A tryptophan on a loop of the target marked this site, with a helix of the binder lying against it. The target was the Activator of Hsp90 ATPase homologue 1/2-like C-terminal domain-containing protein from the Terrabacteria group, or possibly one domain of it.

Here was its sequence: MSRGFEAVKTVTIHATQREVWNALTNPAQVKQYLHGTEMSTDWKEGSPISWKGEWKGQSYEDKGTVLAVEPERLLRYTHWSPMGGSEDKPDNYHTVTYELAGEDGKTTLTLTQDNNPTQEEADKMANDNWGPVLNGLKESVEKQA

And here was the starting design, a 63-residue minibinder with two helices: QDEKFDAFFFWFLRQNLYRRLREAEKNGTGTPEVKKAIVEEYEEKMDLMFARYRERQEERKKQ

Here is the predicted structure of the unmutated complex.
């Protein structure tokens, strides 16, 4: 069950669902559009997932749990970062869901991220933050297609 | 007043940096001075975020 208000953002990518799926799940591709972020997981439901990055020799590590993996259709995990100032407690995690739908050589990718305190904040998260991230993914995938 | 950082801060801050640099170049406003100001603003946010993180780590160690 999702908690709080949900950020929702949809992008159309001129690529197949497989190509978009690879961009979401392949650490080498994630590193490209997330500018050096190193994702690590075995993509098994219930397993840990982590993201590591560095700034001027200082490192961080975000973490979460894989919740659902339906190849080329749905990916869901939780995410928490020590950099955000919150404690490592379940109430401070966000659930992130990606849904893929294909149509005539195009993929519609919809991202949902829960646990925002208000609808206004959820909308800002979707438009100001997730929008640029999804566009970076789109550009990366379309450049390779 | 403490600044709050989003849980996805690295992803968002870096993507916004590259978006702003790309837009400045595309719009013809990307002089060396404008590009430098964009990078400096990003670096200030990153430095502040890691400074806040280090402060929290140090507070835990004092107890």
């Amino acid at each position: 069950m999702s908690r709080g208000f949900e950020a929702v953002k949809t992008v159309t990518i001129h690529a197949t669902q497989r190509e978009v799926w690879n961009a979401l799940t392949n650490p080498a591709q994630v590193k490209q559009y997330l500018h050096g972020t190193e994702m690590s997981t075995d993509w098994k439901e219930g397993s840990p997932i982590s993201w590591k990055g560095e700034w001027k020799g200082q490192s961080y590590e975000d973490k979460g749990t894989v919740l659902a993996v339906e190849p080329e259709r749905l990916l869901r995990y939780t995410h928490w970062s020590p950099m955000g100032g919150s404690e490592d407690k379940p109430d401070n995690y966000h659930t992130v869901t990606y849904e893929l739908a294909g149509e005539d050589g195009k993929t519609t990718l919809t991202l949902t991220q829960d646990n925002n305190p208000t609808q206004e904040e959820a909308d800002k998260m979707a438009n100001d933050n997730w929008g640029p991230v999804l566009n970076g993914l789109k550009e990366s995938v379309e450049k390779q297609a | 007043q403490d600044e709050k950082f989003d849980a996805f801060f690295f992803w968002f801050l870096r993507q916004n940096l590259y978006r702003r640099l790309r837009e400045a170049e595309k719009n013809g406003t990307g002089t060396p001075e404008v590009k430098k100001a964009i990078v400096e603003e990003y670096e200030e946010k990153m430095d502040l975020m890691f400074a806040r993180y280090r402060e929290r780590q140090e507070e835990r160690k004092k107890q």

Nothing was measured at the bench; every structure and outcome was a computational prediction. A script made each variant by mutating the best binder so far, which I'll call the template.

We began with F8D/Y53H/Q57L. The binder's F8 sat in a target pocket formed by H79, H94, V96, Q113 and W130, its Y53 lay on the target's P82 and M83, and its Q57 had no lasting partner. As far as predicted binding went, the combination was beneficial, and it became the template. D8 hydrogen-bonded to the target's H94, H53 kept the tyrosine's partners, and L57 stayed free. The binder's F9 moved into the pocket, so the design may have profited from adding a polar contact while keeping a ring there.

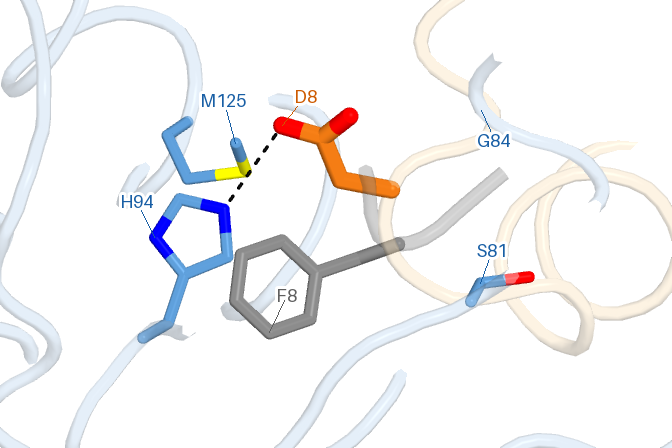
F8D near the target's H94 and M125, with the old binder laid onto the new pose, the old side chain gray, the new one orange and target residues blue. Throughout, dashed lines are the polar contacts of just the one model drawn; the discussion ignores those that don't recur across predictions.

Next came R14L/F50Y/R56H. R14 hydrogen-bonded to the target's H35 backbone and Y60, F50 rested on target residues W55, Q58, Y60 and M83, and R56 touched the target's G85. Following these mutations, predicted binding was reduced. L14 leaned on the target's W55, Y50 bonded to its Q58 backbone but left W55 and Y60, and H56 only grazed the surface. The new bond probably could not repay the lost ones and the lost ring packing.

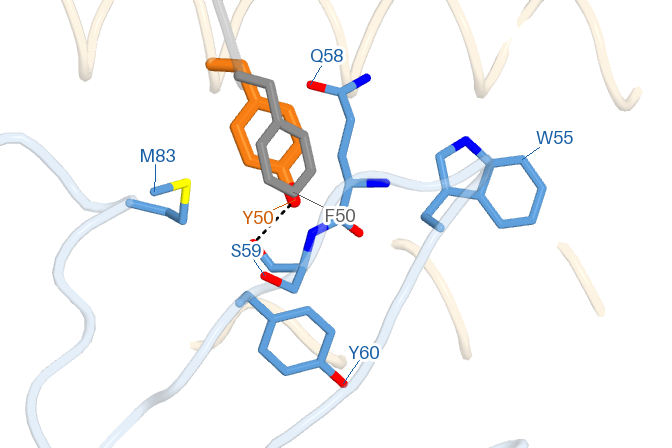
F50Y among the target's W55, Q58, Y60 and M83.

D8Q/E43L removed two acids: D8, bonded to the target's H94, and E43, lying against its W55. The computed verdict on this variant was a severely impaired binder. L43 kept its neighbor, but Q8 found no steady partner, and the binder's F9 also lost the target's H94. That suggested the short aspartate suited this spot, although the leucine could have shared the blame.

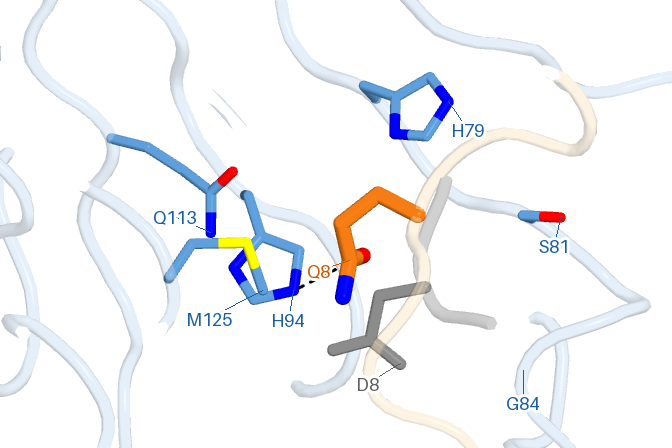
D8Q near the target's H79, H94 and Q113.

F10L/F12L replaced two rings. F10 spread across the target's T37, W51, K52, G53, Y60 and D62, while F12 covered its M125, N129, W130 and V133. Here's what the pair did: it lowered predicted affinity. L10 reached only the target's Y60 and M83, and L12 let go of its M125. Leucine was still hydrophobic, but perhaps a poorer fit at one or both places.

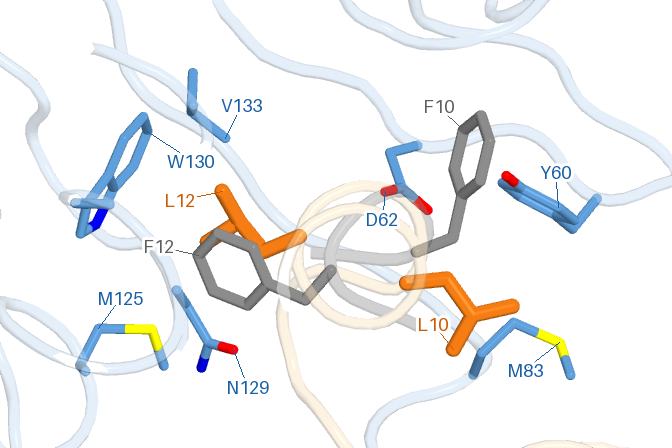
F10L/F12L with the target's Y60, M83, M125 and W130.

Then we had F10P/R14I/N16D. F10 had that same broad footprint, R14 held the target's H35 and Y60, and N16 brushed its D128, N129 and P132. For binding, the set was predicted to be detrimental. P10 settled on the target's Y60 and M83, I14 touched its H35 without hydrogen bonds, and D16 had no stable contact. Losing the arginine's bonds, or putting an acid near the target's D128, could have accounted for that.

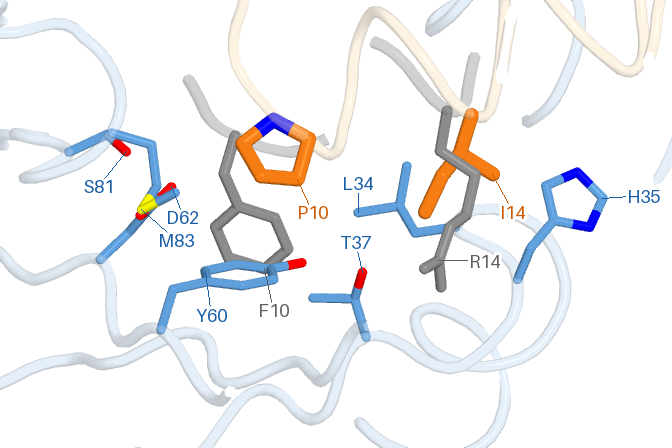
F10P/R14I with the target's H35, Y60 and M83.

In F9Y/N16Y, the mutations fell on F9, in the pocket by the target's H79 and W130, and on the lightly engaged N16. With these changes, modelled binding was sharply reduced. Y9 was out of the pocket, skimming the target's D128 and N129, and Y16 made only glancing contact. The pocket may have had no room or partner for an added hydroxyl.

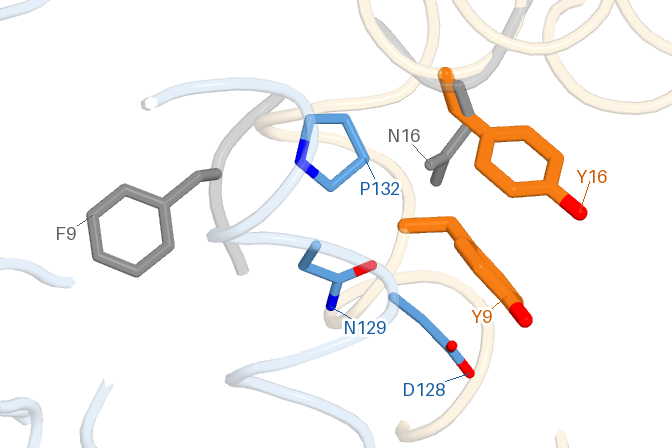
F9Y/N16Y near the target's D128, N129 and P132, with the old binder laid onto the new pose.

F10P/Q15A changed F10, with its wide patch around the target's W51 and Y60, and Q15, which touched the target's V133. The predicted verdict was an improved binder, and this became the template. P10 again lay on the target's Y60 and M83, and A15 fitted against its P132 and V133. The binder's D8 and A7 backbone both gained hydrogen bonds to the target's N129. Proline often suits the start of a helix, and alanine may have allowed a closer approach. Since F10P had also appeared in a losing variant, its companions evidently mattered.

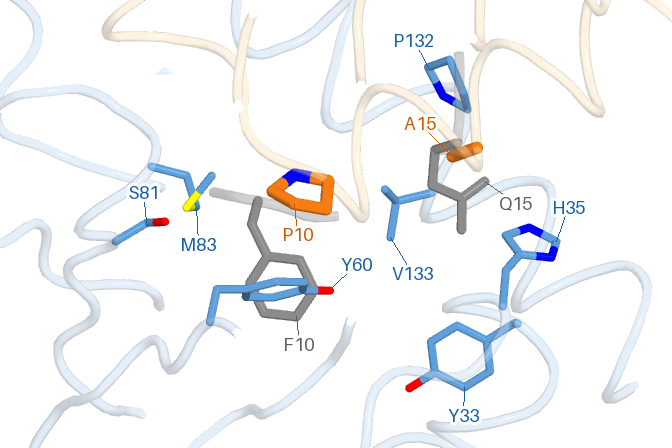
F10P/Q15A with the target's Y60, M83, P132 and V133.

Y42I/R56V took us to the second helix, where Y42 leaned on the target's W55 and R56 on its G85. What did this do to expected affinity? It lowered it greatly. Neither replacement held on to the target, and the binder's D8 lost its bond to the target's N129. These shorter, branched side chains probably lacked the reach.

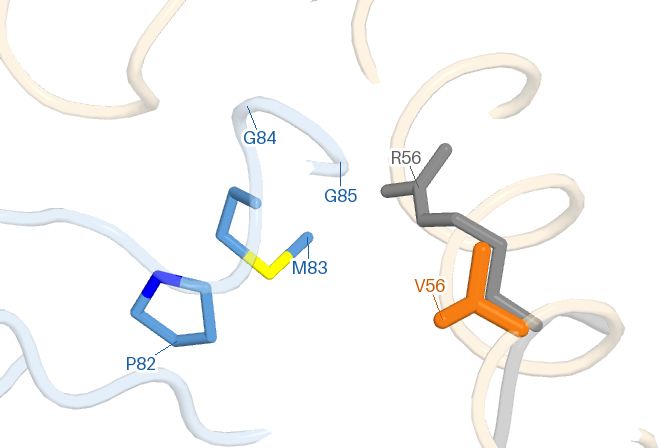
R56V beside the target's P82, M83, G84 and G85.

For N16D/F50Y, we started with N16 now hydrogen-bonded to the target's D128 backbone, and F50 on target residues W55, Q58, Y60 and M83. As far as modelled binding went, the pair was strongly detrimental. D16 lost the bond, Y50 again left the target's Y60, and the binder's R14 lost its own bond to that tyrosine. Aspartate cannot donate a hydrogen bond as asparagine does, and the hydroxyl may have displaced the ring.

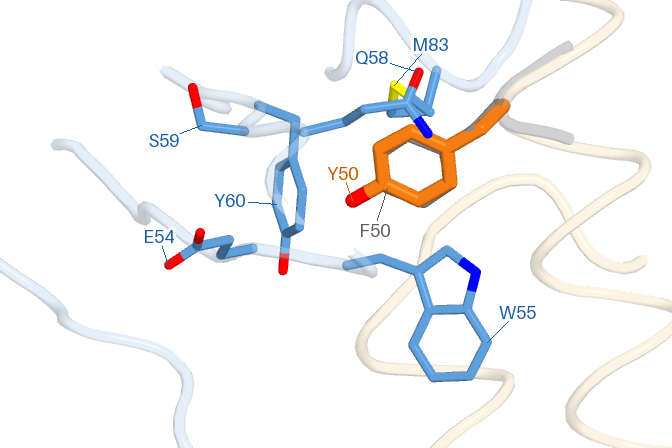
F50Y with the target's E54, W55, Q58, Y60 and M83.

R14I/N16D altered two hydrogen-bond donors: R14, now bonded to the target's E54 backbone and Y60, and N16, bonded to its D128 backbone. Following these mutations, computed binding was weaker. I14 rested on the target's H35 and D16 on its P132, with those bonds gone. Simple packing apparently made a poor substitute.

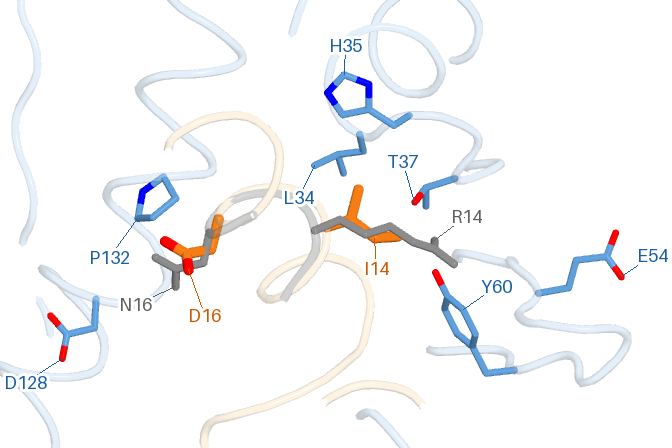
R14I/N16D with the target's H35, E54, Y60, D128 and P132.

W11F/F12M/R56I involved W11, set against the target's L34, T37, W51 and H79; F12, on the patch around its W130; and R56, on its G85. The prediction here was a roughly equivalent binder, so the template stayed. F11 met the target's L34, W130 and V133, M12 kept all its partners except V133, and I56 still reached the glycine. This area seemed able to accept different hydrophobic shapes.

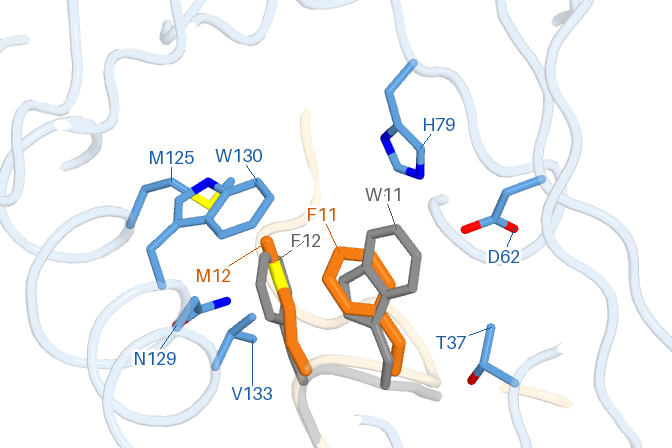
W11F/F12M with the target's T37, H79, M125, W130 and V133.

F12Y/R56P returned to F12, on the target's M125, N129, W130 and V133, and R56, on its G85. Here's what happened to predicted affinity: it fell steeply. Y12 kept its neighbors and even added a hydrogen bond to the target's W130, while P56 lost contact and the binder's D8 released the target's N129. Proline may have disrupted the second helix, though a cost for burying the hydroxyl was also possible.

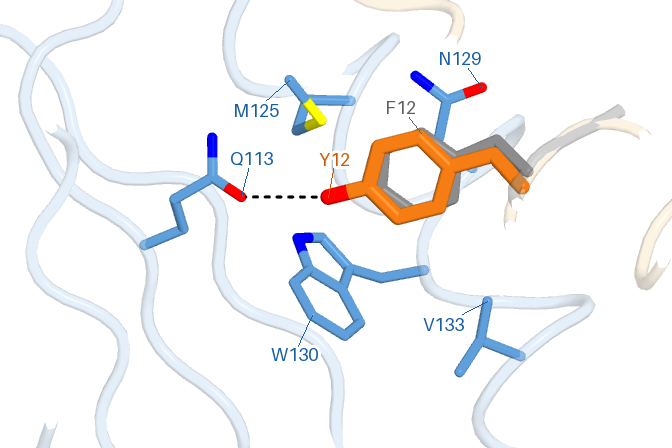
F12Y among the target's M125, N129, W130 and V133.

R14I/R56F exchanged two arginines, the first bonded to the target's E54 backbone and Y60, the second touching its G85. For computed binding, the exchange was detrimental. I14 kept only the target's H35, and F56 hardly met its loop from G85 to E87. Every variant lacking the binder's R14 had fared worse, which pointed to its hydrogen bonds, although it was never mutated alone.

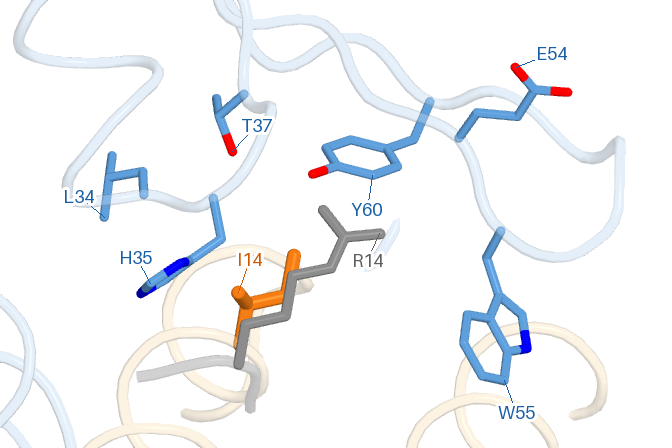
R14I near the target's H35, E54 and Y60.

In N16G/R22A/E43L, the old residues supplied, in order, a hydrogen bond to the target's D128 backbone, a salt bridge to its E139 and contact with its W55. After these mutations, predicted binding was greatly reduced. Both polar links disappeared, while L43 stayed on the tryptophan. Glycine may also have loosened the first helix.

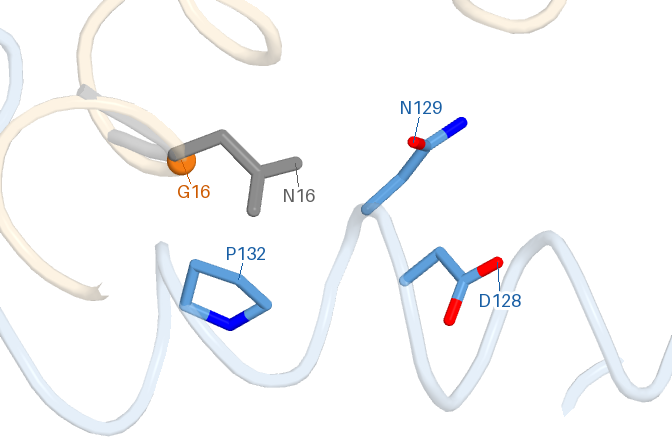
N16G beside the target's D128, N129 and P132.

W11I/F12A/R22A shrank three side chains: W11 on the target's L34, T37, W51 and H79, F12 on its W130 patch, and R22 at its E139. The modelled verdict was an about equivalent binder, and the template was kept. I11 held the target's L34, T37 and W51, A12 touched only its N129, and A22 had no steady partner. The binder's F9 picked up the target's W130, perhaps compensating, but the contacts did not fully explain such tolerance.

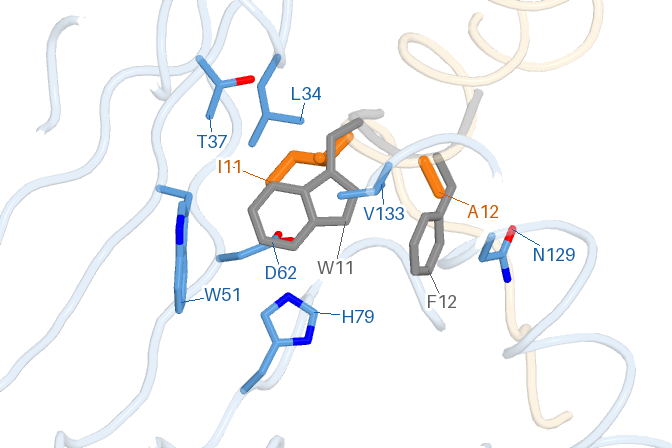
W11I/F12A with the target's L34, T37, W51 and N129.

Y42T/M49V changed Y42, against the target's W55, and M49, against its M83. As for what this did to the binder, it lowered expected affinity. V49 kept its partner, but T42 no longer reached the tryptophan. As with Y42I, losing ring contact was a plausible cause, and neither threonine nor valine is well suited to a helix.

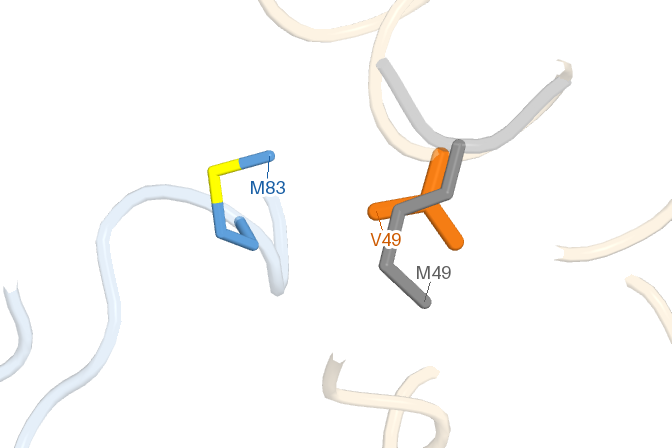
M49V beside the target's M83.

W11I/R19D changed W11, on the target's L34, T37, W51 and H79, and R19, on its P132. As far as predicted binding went, the pair was beneficial, and it became the template. I11 fitted against the target's L34, T37 and W51, while D19 kept the proline contact and added a hydrogen bond to the target's N135. The binder's W11 had slipped off the target's T37 and W51 in several weaker variants, so isoleucine may have been a steadier fit. The new hydrogen bond could equally have supplied the gain.

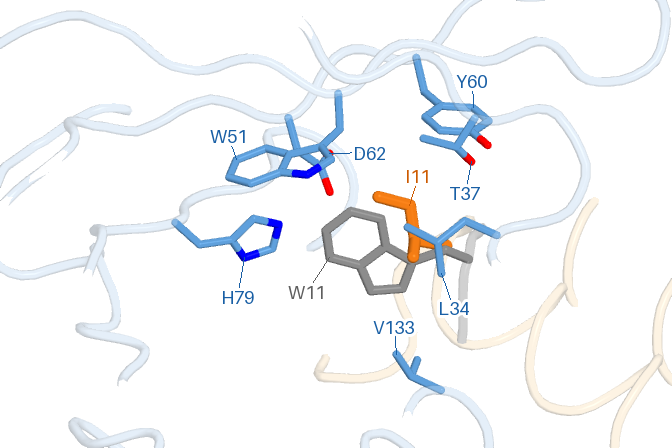
W11I among the target's L34, T37, W51 and H79.

That variant was the best overall. It carried F8D/F10P/W11I/Q15A/R19D/Y53H/Q57L and was predicted to bind far better than the starting design, with a confidently modelled interface.

Its sequence was: QDEKFDADFPIFLRANLYDRLREAEKNGTGTPEVKKAIVEEYEEKMDLMFARHRERLEERKKQ

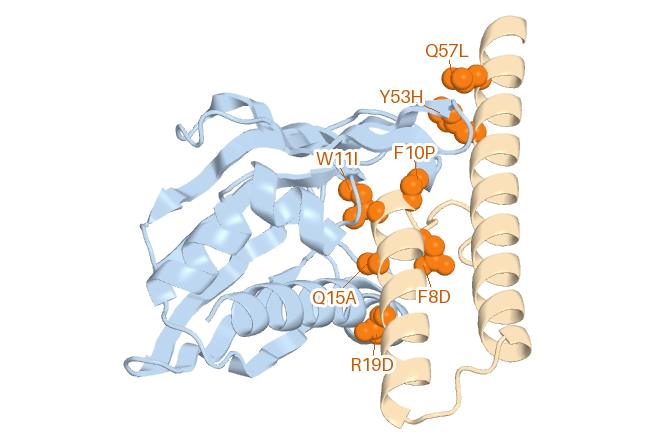
The whole final complex, with the target pale blue, the binder pale orange and side chains that differ from the start as orange spheres.

So what did this target want? The predictions favored a hydrophobic center with carefully sized side chains: phenylalanine at binder position 9 by the target's H79, proline at 10 on its Y60 and M83, isoleucine at 11 against its L34, T37 and W51, and alanine at 15 against its P132 and V133. The binder's F12 covered the target's W130 patch, though smaller residues were tolerated in some combinations. On the second helix, the favored design kept Y42, M46 and F50 around the target's W55, and M49 and H53 on its M83.

Around that center, the predictions favored polar partners: the binder's D8 for the target's N129, R14 for the target's E54 backbone and Y60, and D19 for the target's N135. They went against variants with tyrosine at binder positions 9, 12 or 50, a hydrophobic residue at 14 or 43, a replacement for N16, a smaller residue at 42, or proline or valine at 56. Because the mutations always came in groups, each of those individual preferences remained an inference.